# Side-chain replacements in a minibinder against 2-C-methyl-D-erythritol 2,4-cyclodiphosphate synthase

Target, bacterial 2-C-methyl-D-erythritol 2,4-cyclodiphosphate synthase: MQFKIGMGYDIHKLIIGRPLKLGGIEIPFTKGPKAHSDGDVLLHALIDALLGATGKGDIGQHFPDTDAKWKDAKSTDMLVQVFKPIYEREWAVNNLDATILTEQPKLKKYIPAMREHLANILQMEKMDVNIKAGTNEECGEIGRGEAIAAQVVVLLELRPRSKHPFSIT

Starting binder: MTLLERVKEVAGERPELASRIFQELIAAIARVMKLHDDAEDDPNGDPDLIAAYGEILEGLLQAFKYINKNYPAEIKPWLDSQ

In silico complex, binder last:
Amino acid sequence: MQFKIGMGYDIHKLIIGRPLKLGGIEIPFTKGPKAHSDGDVLLHALIDALLGATGKGDIGQHFPDTDAKWKDAKSTDMLVQVFKPIYEREWAVNNLDATILTEQPKLKKYIPAMREHLANILQMEKMDVNIKAGTNEECGEIGRGEAIAAQVVVLLELRPRSKHPFSIT
Amino acid sequence: MTLLERVKEVAGERPELASRIFQELIAAIARVMKLHDDAEDDPNGDPDLIAAYGEILEGLLQAFKYINKNYPAEIKPWLDSQ
Repeated sequence: MQFKIGMGYDIHKLIIGRPLKLGGIEIPFTKGPKAHSDGDVLLHALIDALLGATGKGDIGQHFPDTDAKWKDAKSTDMLVQVFKPIYEREWAVNNLDATILTEQPKLKKYIPAMREHLANILQMEKMDVNIKAGTNEECGEIGRGEAIAAQVVVLLELRPRSKHPFSIT
Repeated sequence: MTLLERVKEVAGERPELASRIFQELIAAIARVMKLHDDAEDDPNGDPDLIAAYGEILEGLLQAFKYINKNYPAEIKPWLDSQ
């Protein structure tokens, strides 16, 4: 049984008039992240965690801001691109735990949809995708409503697919 | 007449007001969003009041998105000062 751990972190400024996407879900609000892509900090932190777990560097190495290919890119598509080779090498996400830090908006009612979306992409049970939301207690840029951040930890497990359907063991 | 219909009418006739309307919408959204959140968190919260705040918030957000999309030049000086 083989396991690998990865961790990711992302932060973006919030600017008036940009859409807010988190975990692939558009959330009604007046601000959204300043980013080259759609700025989904949860998906960016998750991508970073997956790259970390597999020793493939970080999100900036794979999706540079200087590459016009990724301008206005959907973070879900970036996640699928990163996850596909992990899945093909027979690694599964055993579980993941995430924290979103923002003063507003309250995220409680959107979390179930985020969990379902991630579970579908990552081939996981919804119960193994955990997402927490919190404020920064009015501290710093996040506490002033000027930024949004996310942290993700993933545990990967090697799950070889059986080629021997008649195995007794 | 809906809030969005009124905002379209006023901003269409007087585009110089779009930035002031935008700012007032942001302030109103922040206030109503807090009222809505507090009512949802209240164990004794009134379901009719929660629904009313939600409908008000949706209308404010529609008007905000309309100004943001259709009057970018008019709101830009204020946005740049933020």

All structures and binding effects described here were predicted by computation, not measured.

## Arg14→His, Phe22→Tyr and Leu61→Phe

Together, Arg14→His, Phe22→Tyr and Leu61→Phe increased predicted affinity, and this variant became the parent sequence. In binder helix 3, Leu61 had touched target Phe29, whereas the broader Phe61 ring also covered Pro28, a plausible source of the gain. Tyr22 in helix 2 kept the contact with target Ile16, and loop position 14 made no lasting contact with either side chain. Binder Met33 gained target Pro105, while binder Phe64 lost Ile16.

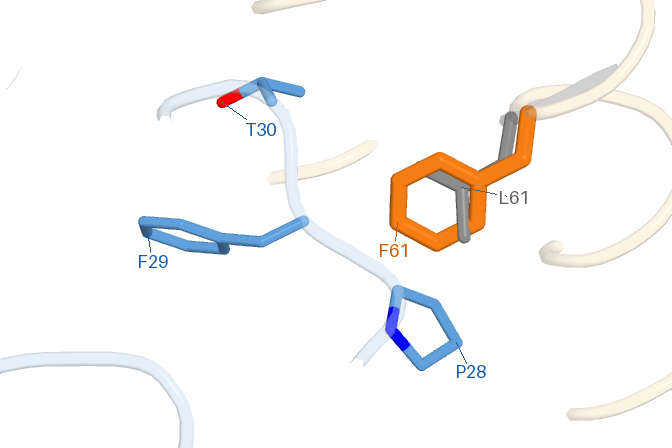
Leu61→Phe beside target Pro28, Phe29 and Thr30, with the old side chain in gray, the new in orange and target residues in blue. The close-ups each come from a single predicted structure, whose polar contacts are dashed; a bond that most other predictions lack is treated as absent in the text.

## Ile26→Ser, Phe64→Tyr and Leu79→Tyr

With Ile26→Ser, Phe64→Tyr and Leu79→Tyr, predicted affinity decreased sharply, and no reliable binding arrangement emerged. In the parent sequence, Ile26 had grazed target Ile16 and Thr30, Phe64 had rested on Thr30, and Leu79 in helix 4 had met Ile16. Adding hydroxyl groups at three nonpolar positions may have disrupted this packing.

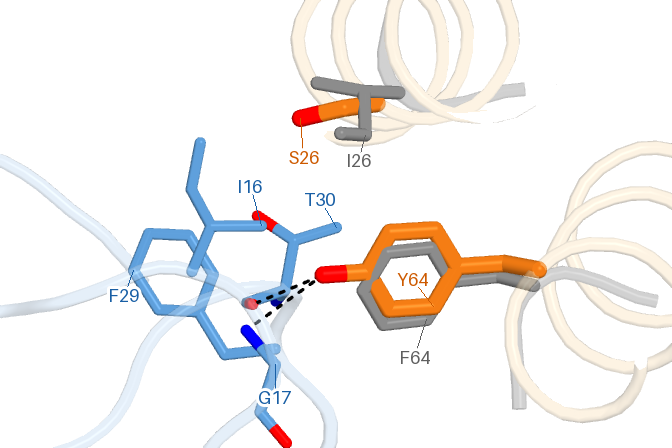
Phe64→Tyr and Ile26→Ser near target Ile16, Gly17, Phe29 and Thr30.

## Phe64→Ala and Leu79→Gln

The variant carrying Phe64→Ala and Leu79→Gln came out far behind in the prediction and could not be placed dependably on the target. Alanine removed the ring that had covered target Thr30, and glutamine put a polar amide where leucine had met Ile16.

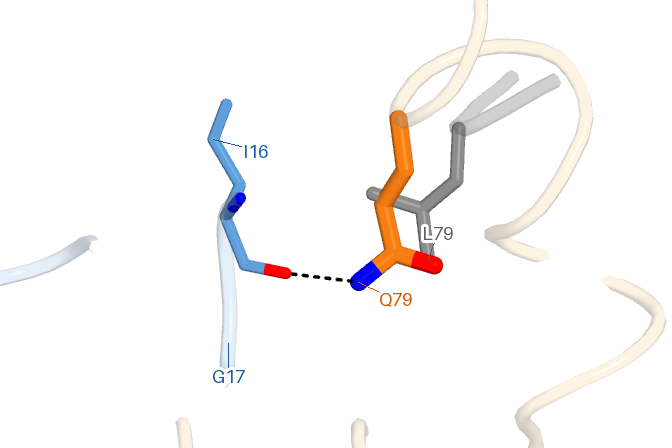
Leu79→Gln near target Ile16 and Gly17.

## Ile29→Lys, Asp41→Lys and Asn68→His

Ile29→Lys, Asp41→Lys and Asn68→His caused a large decrease in predicted affinity and left the binder's placement uncertain. Ile29 had packed against target Thr30, Asp41 had formed a salt bridge with Lys106, and Asn68 had hydrogen-bonded to the Gly17 backbone. Lysine at binder position 41 could repel the former partner, although all three replacements were potentially disruptive.

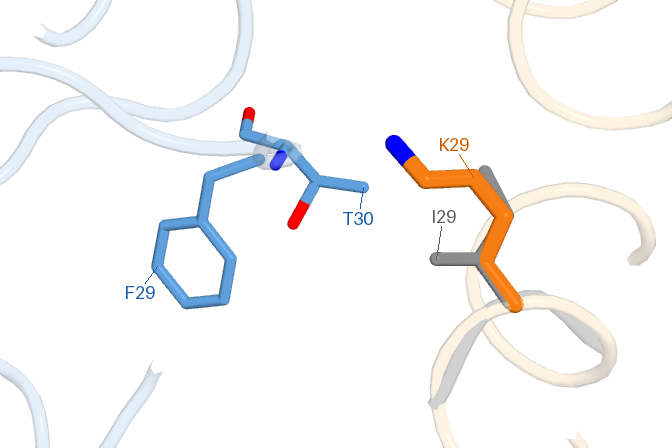
Ile29→Lys near target Phe29 and Thr30, with the variant superimposed on the parent's pose.

## Phe61→Tyr and Phe64→Ile

Pairing Phe61→Tyr with Phe64→Ile decreased predicted affinity greatly. Tyr61 kept target Pro28 but exchanged Phe29 for packing and a hydrogen bond with Glu26. Ile64 lost target Thr30 and only brushed Phe29. Binder Lys65 gained a salt bridge with Glu26, and binder Gln82 reached Ile16, but these additions apparently could not offset the lost aromatic packing.

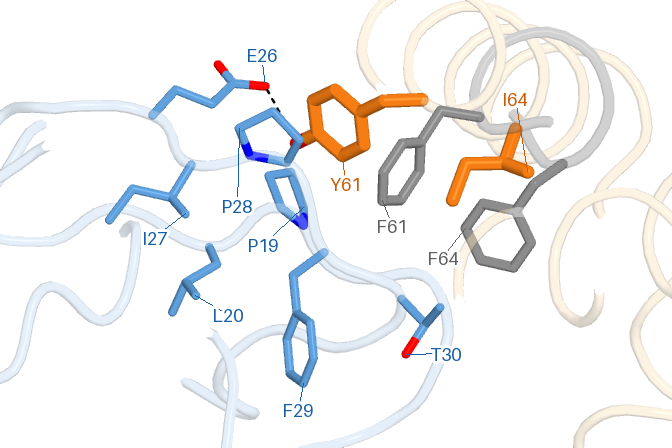
Phe61→Tyr and Phe64→Ile with target Glu26, Pro28, Phe29, Thr30 and their neighbors.

## Phe64→Leu and Leu79→Gln

Phe64→Leu with Leu79→Gln fell far behind the parent sequence in the prediction, with no trustworthy bound structure. Leucine kept position 64 hydrophobic but lacked the flat ring that had met target Thr30. Because Gln79 again replaced a nonpolar partner of target Ile16, the decrease could not be assigned to position 64 alone.

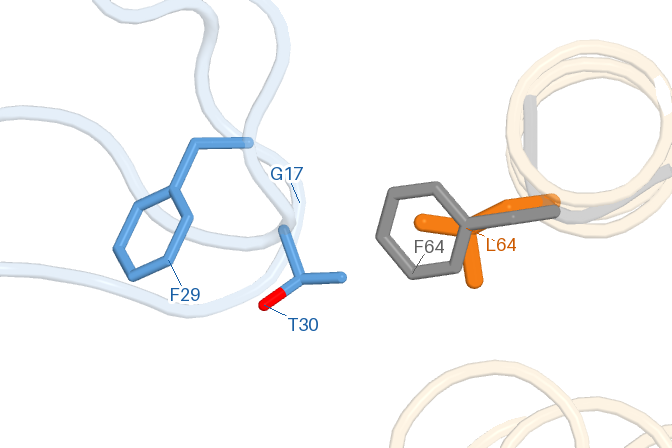
Phe64→Leu near target Gly17, Phe29 and Thr30, with the variant superimposed on the parent's pose.

## Asp37→Leu, Phe61→Leu and Phe64→His

After Asp37→Leu, Phe61→Leu and Phe64→His, predicted affinity decreased steeply and the binding mode was unresolved. These positions had contacted target Lys106, the Pro28–Phe29 pair and Thr30, respectively. Leu61 had been compatible with a defined interface in the starting binder, so suspicion fell more on the polar His64 or the loss of an acid beside Lys106.

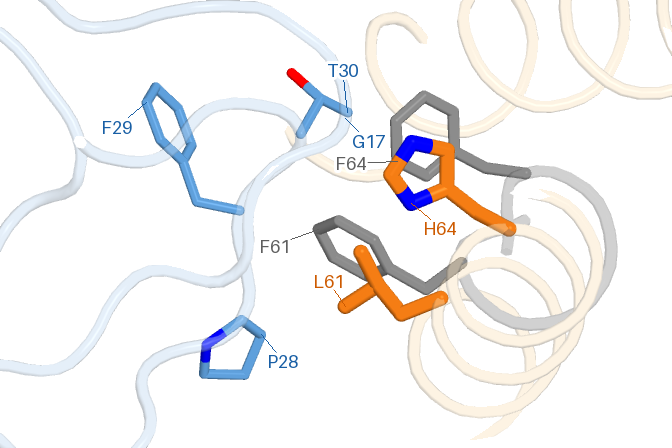
Phe61→Leu and Phe64→His near target Gly17, Pro28, Phe29 and Thr30.

## Tyr22→Glu, Asp41→Asn and Phe64→Trp

The combination of Tyr22→Glu, Asp41→Asn and Phe64→Trp also came out far behind in the prediction, without a credible docked position. Glutamate put a charge where a ring had met target Ile16, and asparagine removed the charge paired with Lys106. Tryptophan may have been too bulky for the site over target Thr30.

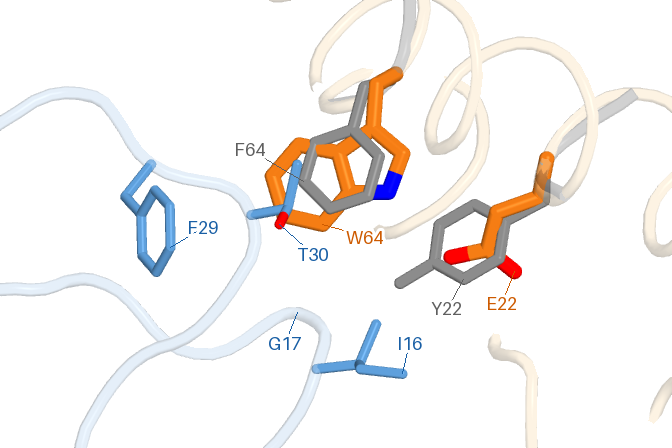
Phe64→Trp and Tyr22→Glu near target Ile16, Gly17, Phe29 and Thr30, with the variant superimposed on the parent's pose.

## Tyr22→Phe, Met33→Gln and Phe61→His

Tyr22→Phe, Met33→Gln and Phe61→His left predicted affinity about the same, and the parent sequence was retained. Phe22 still met target Ile16, and His61 still covered Pro28 and Phe29, suggesting that these rings could stand in for the previous ones. Gln33 lost methionine's contacts with target Phe29 and Pro105, while binder Phe64 regained Ile16.

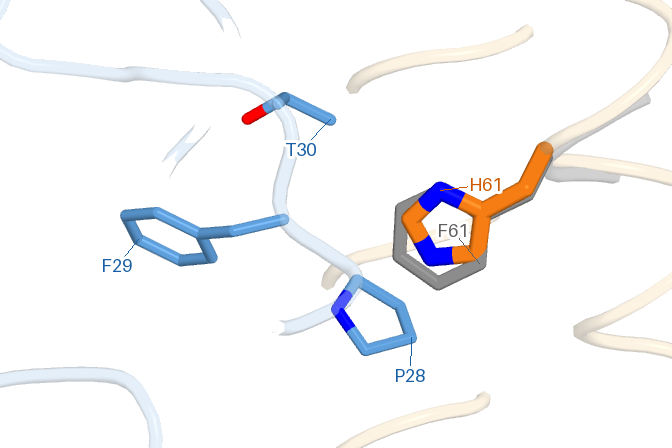
Phe61→His beside target Pro28, Phe29 and Thr30.

## Ile26→Leu, Met33→Glu and Gln82→Met

A large decrease in predicted affinity followed Ile26→Leu, Met33→Glu and Gln82→Met. Leu26 packed more fully against target Ile16 and Thr30, and the terminal Met82 settled against Ile16, but binder Trp78 lost that residue. Glu33 lost target Pro105 and scarcely reached Phe29. Since neutral glutamine had been tolerated at position 33, a charge beside this hydrophobic patch was one possible cause.

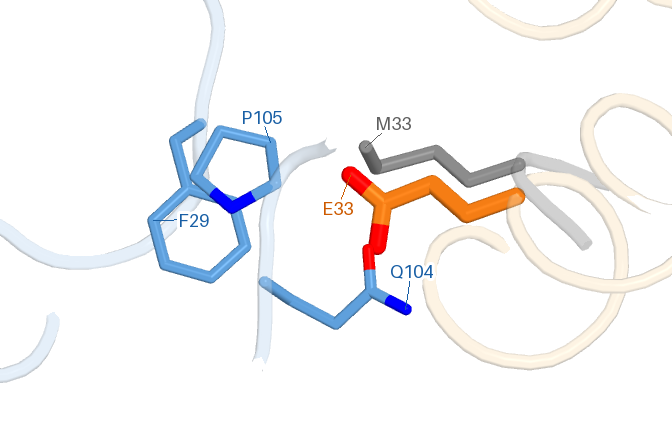
Met33→Glu near target Phe29, Gln104 and Pro105.

## Asp37→Tyr and Phe64→Tyr

With Asp37→Tyr and Phe64→Tyr, the binder came out behind in the prediction. Both tyrosines preserved the earlier packing and added hydrogen bonds to the target backbone, Tyr37 at Lys106 and Tyr64 at Gly17 and Thr30. Binder Gln82 gained target Ile16, but the salt bridge from binder Asp41 to Lys106 disappeared. The new bonds may not have repaid that loss and the cost of taking polar groups out of water.

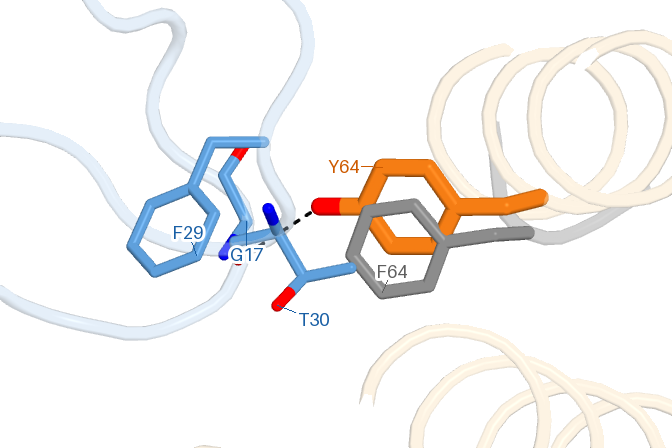
Phe64→Tyr beside target Gly17, Phe29 and Thr30.

## His36→Leu and Lys65→Trp

Predicted affinity increased with His36→Leu and Lys65→Trp, and this variant became the new parent sequence. Lys65 in helix 3 had made no persistent target contact, whereas Trp65 lay across Gly17, Arg18 and Pro19. Glycine leaves the backbone accessible and proline offers a nonpolar ring, both suited to a broad indole. Binder Phe64 also regained target Ile16. Leu36, like histidine, only grazed target Lys109, so tryptophan was the likelier contributor, although it was not tested alone.

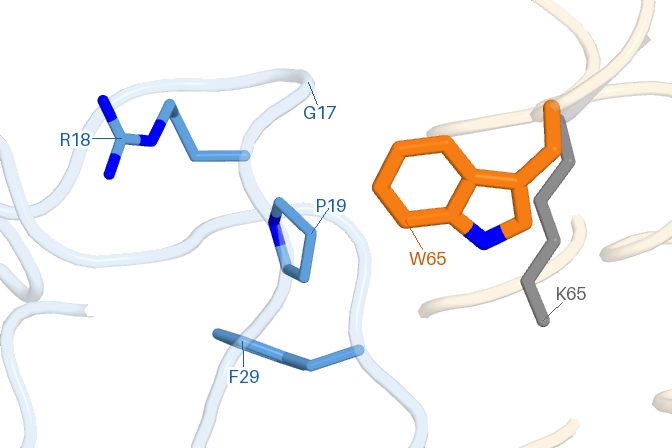
Lys65→Trp beside target Gly17, Arg18, Pro19 and Phe29.

## Met33→Ala and Phe61→Gln

Against the new parent sequence, Met33→Ala with Phe61→Gln decreased predicted affinity. Ala33 no longer reached target Phe29, and Gln61 only skimmed Pro28 and Phe29. Although binder Phe64 gained target Gly17, thinning both contacts with Phe29 probably left too little packing there.

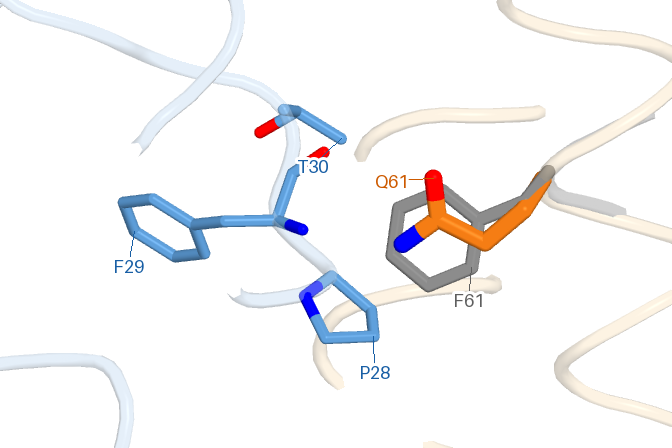
Phe61→Gln near target Pro28, Phe29 and Thr30.

## Val10→Ala and Met33→Gln

The variant with Val10→Ala and Met33→Gln came out roughly level in the prediction and was not carried forward. Position 10, in helix 1, had no stable target contact before or after. Gln33 again gave up target Phe29, suggesting that the methionine contact was dispensable while a ring occupied position 61.

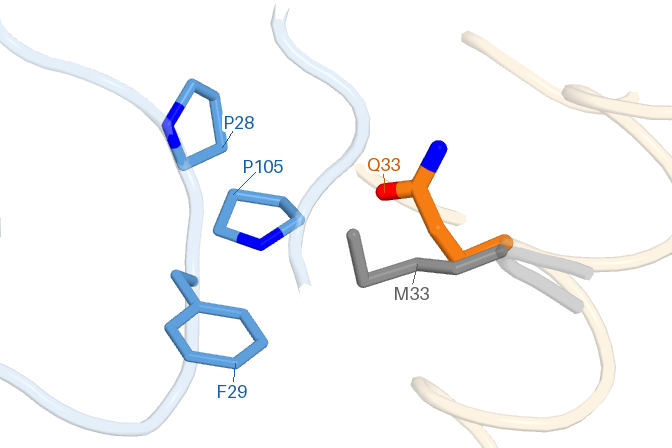
Met33→Gln near target Pro28, Phe29 and Pro105.

## Phe61→Met and Phe64→Lys

Phe61→Met and Phe64→Lys put the variant far behind in the prediction. Met61 held target Pro28 but lost Phe29, and Lys64 left Ile16 and Thr30 for marginal contacts nearby. The binder shifted: its Tyr22 moved from target Ile16 to hydrogen-bond with the Gly17 backbone, its Met33 reached Pro28, and its Trp65 lost Gly17 and Arg18. The two phenylalanines had probably helped position the other side chains.

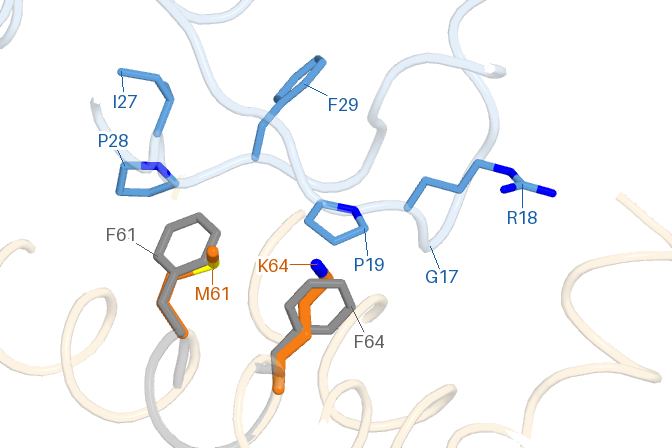
Phe61→Met and Phe64→Lys near target Gly17, Arg18, Pro19, Pro28 and Phe29, with the old binder superimposed on the new pose.

## Phe61→Tyr and Asn68→Ser

Predicted affinity decreased when Phe61→Tyr accompanied Asn68→Ser. Tyr61 retained target Pro28 and Phe29 and added a hydrogen bond to the Phe29 backbone, while binder Phe64 gained Gly17. The shorter Ser68, however, lost asparagine's bond to the target Gly17 backbone and most of its packing there. That loss offered one explanation, though a cost from the tyrosine hydroxyl could not be excluded.

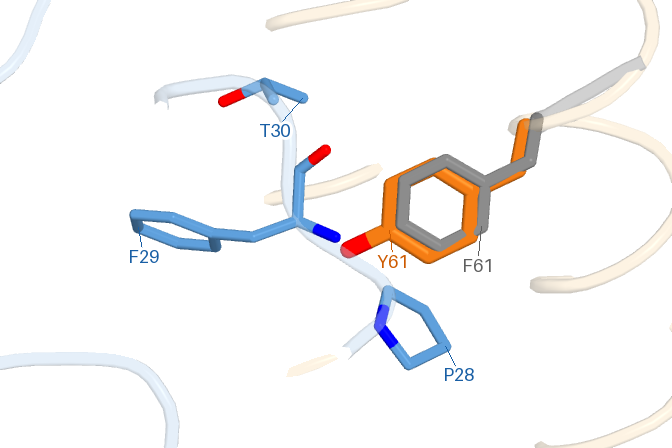
Phe61→Tyr beside target Pro28, Phe29 and Thr30.

## Phe61→Tyr and Trp65→Phe

Phe61→Tyr combined with Trp65→Phe came out behind in the prediction. Tyr61 kept target Pro28 and Phe29, but the smaller Phe65 met Pro28 instead of Gly17, Arg18 and Pro19, consistent with that loop suiting the larger indole. Binder Met33 and Asp37 gained target Gln104, the latter through a hydrogen bond. Meanwhile, binder Phe64 lost target Ile16, and binder Glu40 lost the salt bridge it had made with Lys109 in the parent sequence.

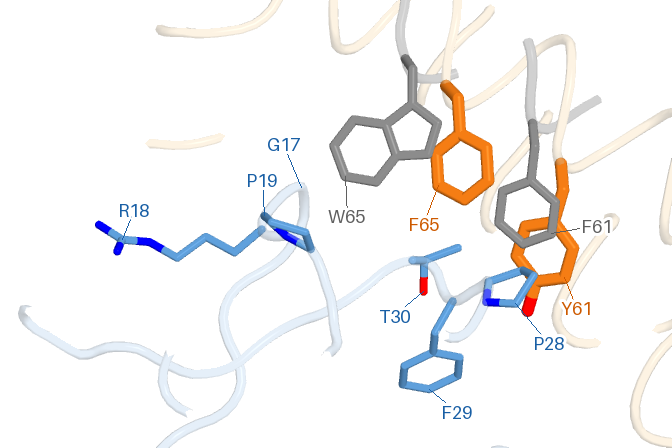
Phe61→Tyr and Trp65→Phe near target Gly17, Arg18, Pro19, Pro28, Phe29 and Thr30.

## Final sequence and interface preferences

The best design carried Arg14→His, Phe22→Tyr, His36→Leu, Leu61→Phe and Lys65→Trp. Its predicted affinity was far above that of the starting binder, and its interface was modelled with confidence.

Final binder: MTLLERVKEVAGEHPELASRIYQELIAAIARVMKLLDDAEDDPNGDPDLIAAYGEILEGLFQAFWYINKNYPAEIKPWLDSQ

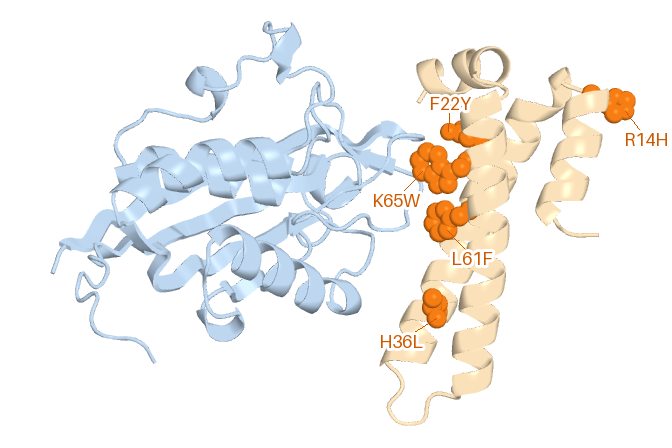
The final complex, with the target in pale blue, the binder in pale orange and side chains that differ from the start as orange spheres.

The predictions favored an aromatic face on binder helix 3: Phe61 over target Pro28 and Phe29, Phe64 against Ile16 and Thr30, and Trp65 across Gly17 to Pro19. Histidine was tolerated at position 61 in one combination, whereas every variant with tyrosine there came out behind. So did every variant that replaced Phe64, although each carried other replacements too.

Around this face, the modelled interface favored Asn68 for bonding to the target Gly17 backbone, a phenylalanine or tyrosine at position 22 with Trp78 and Leu79 around target Ile16, and nonpolar Ile29 against Thr30. Acidic side chains on helix 2 complemented the target's lysines, with Asp37 beside Lys106 and Glu40 paired with Lys109. Position 33 accepted methionine or glutamine. The predictions disfavored variants that put charges into the hydrophobic contacts, removed the ring at position 61 or 64, or gained new hydrogen bonds while giving up established packing or salt bridges.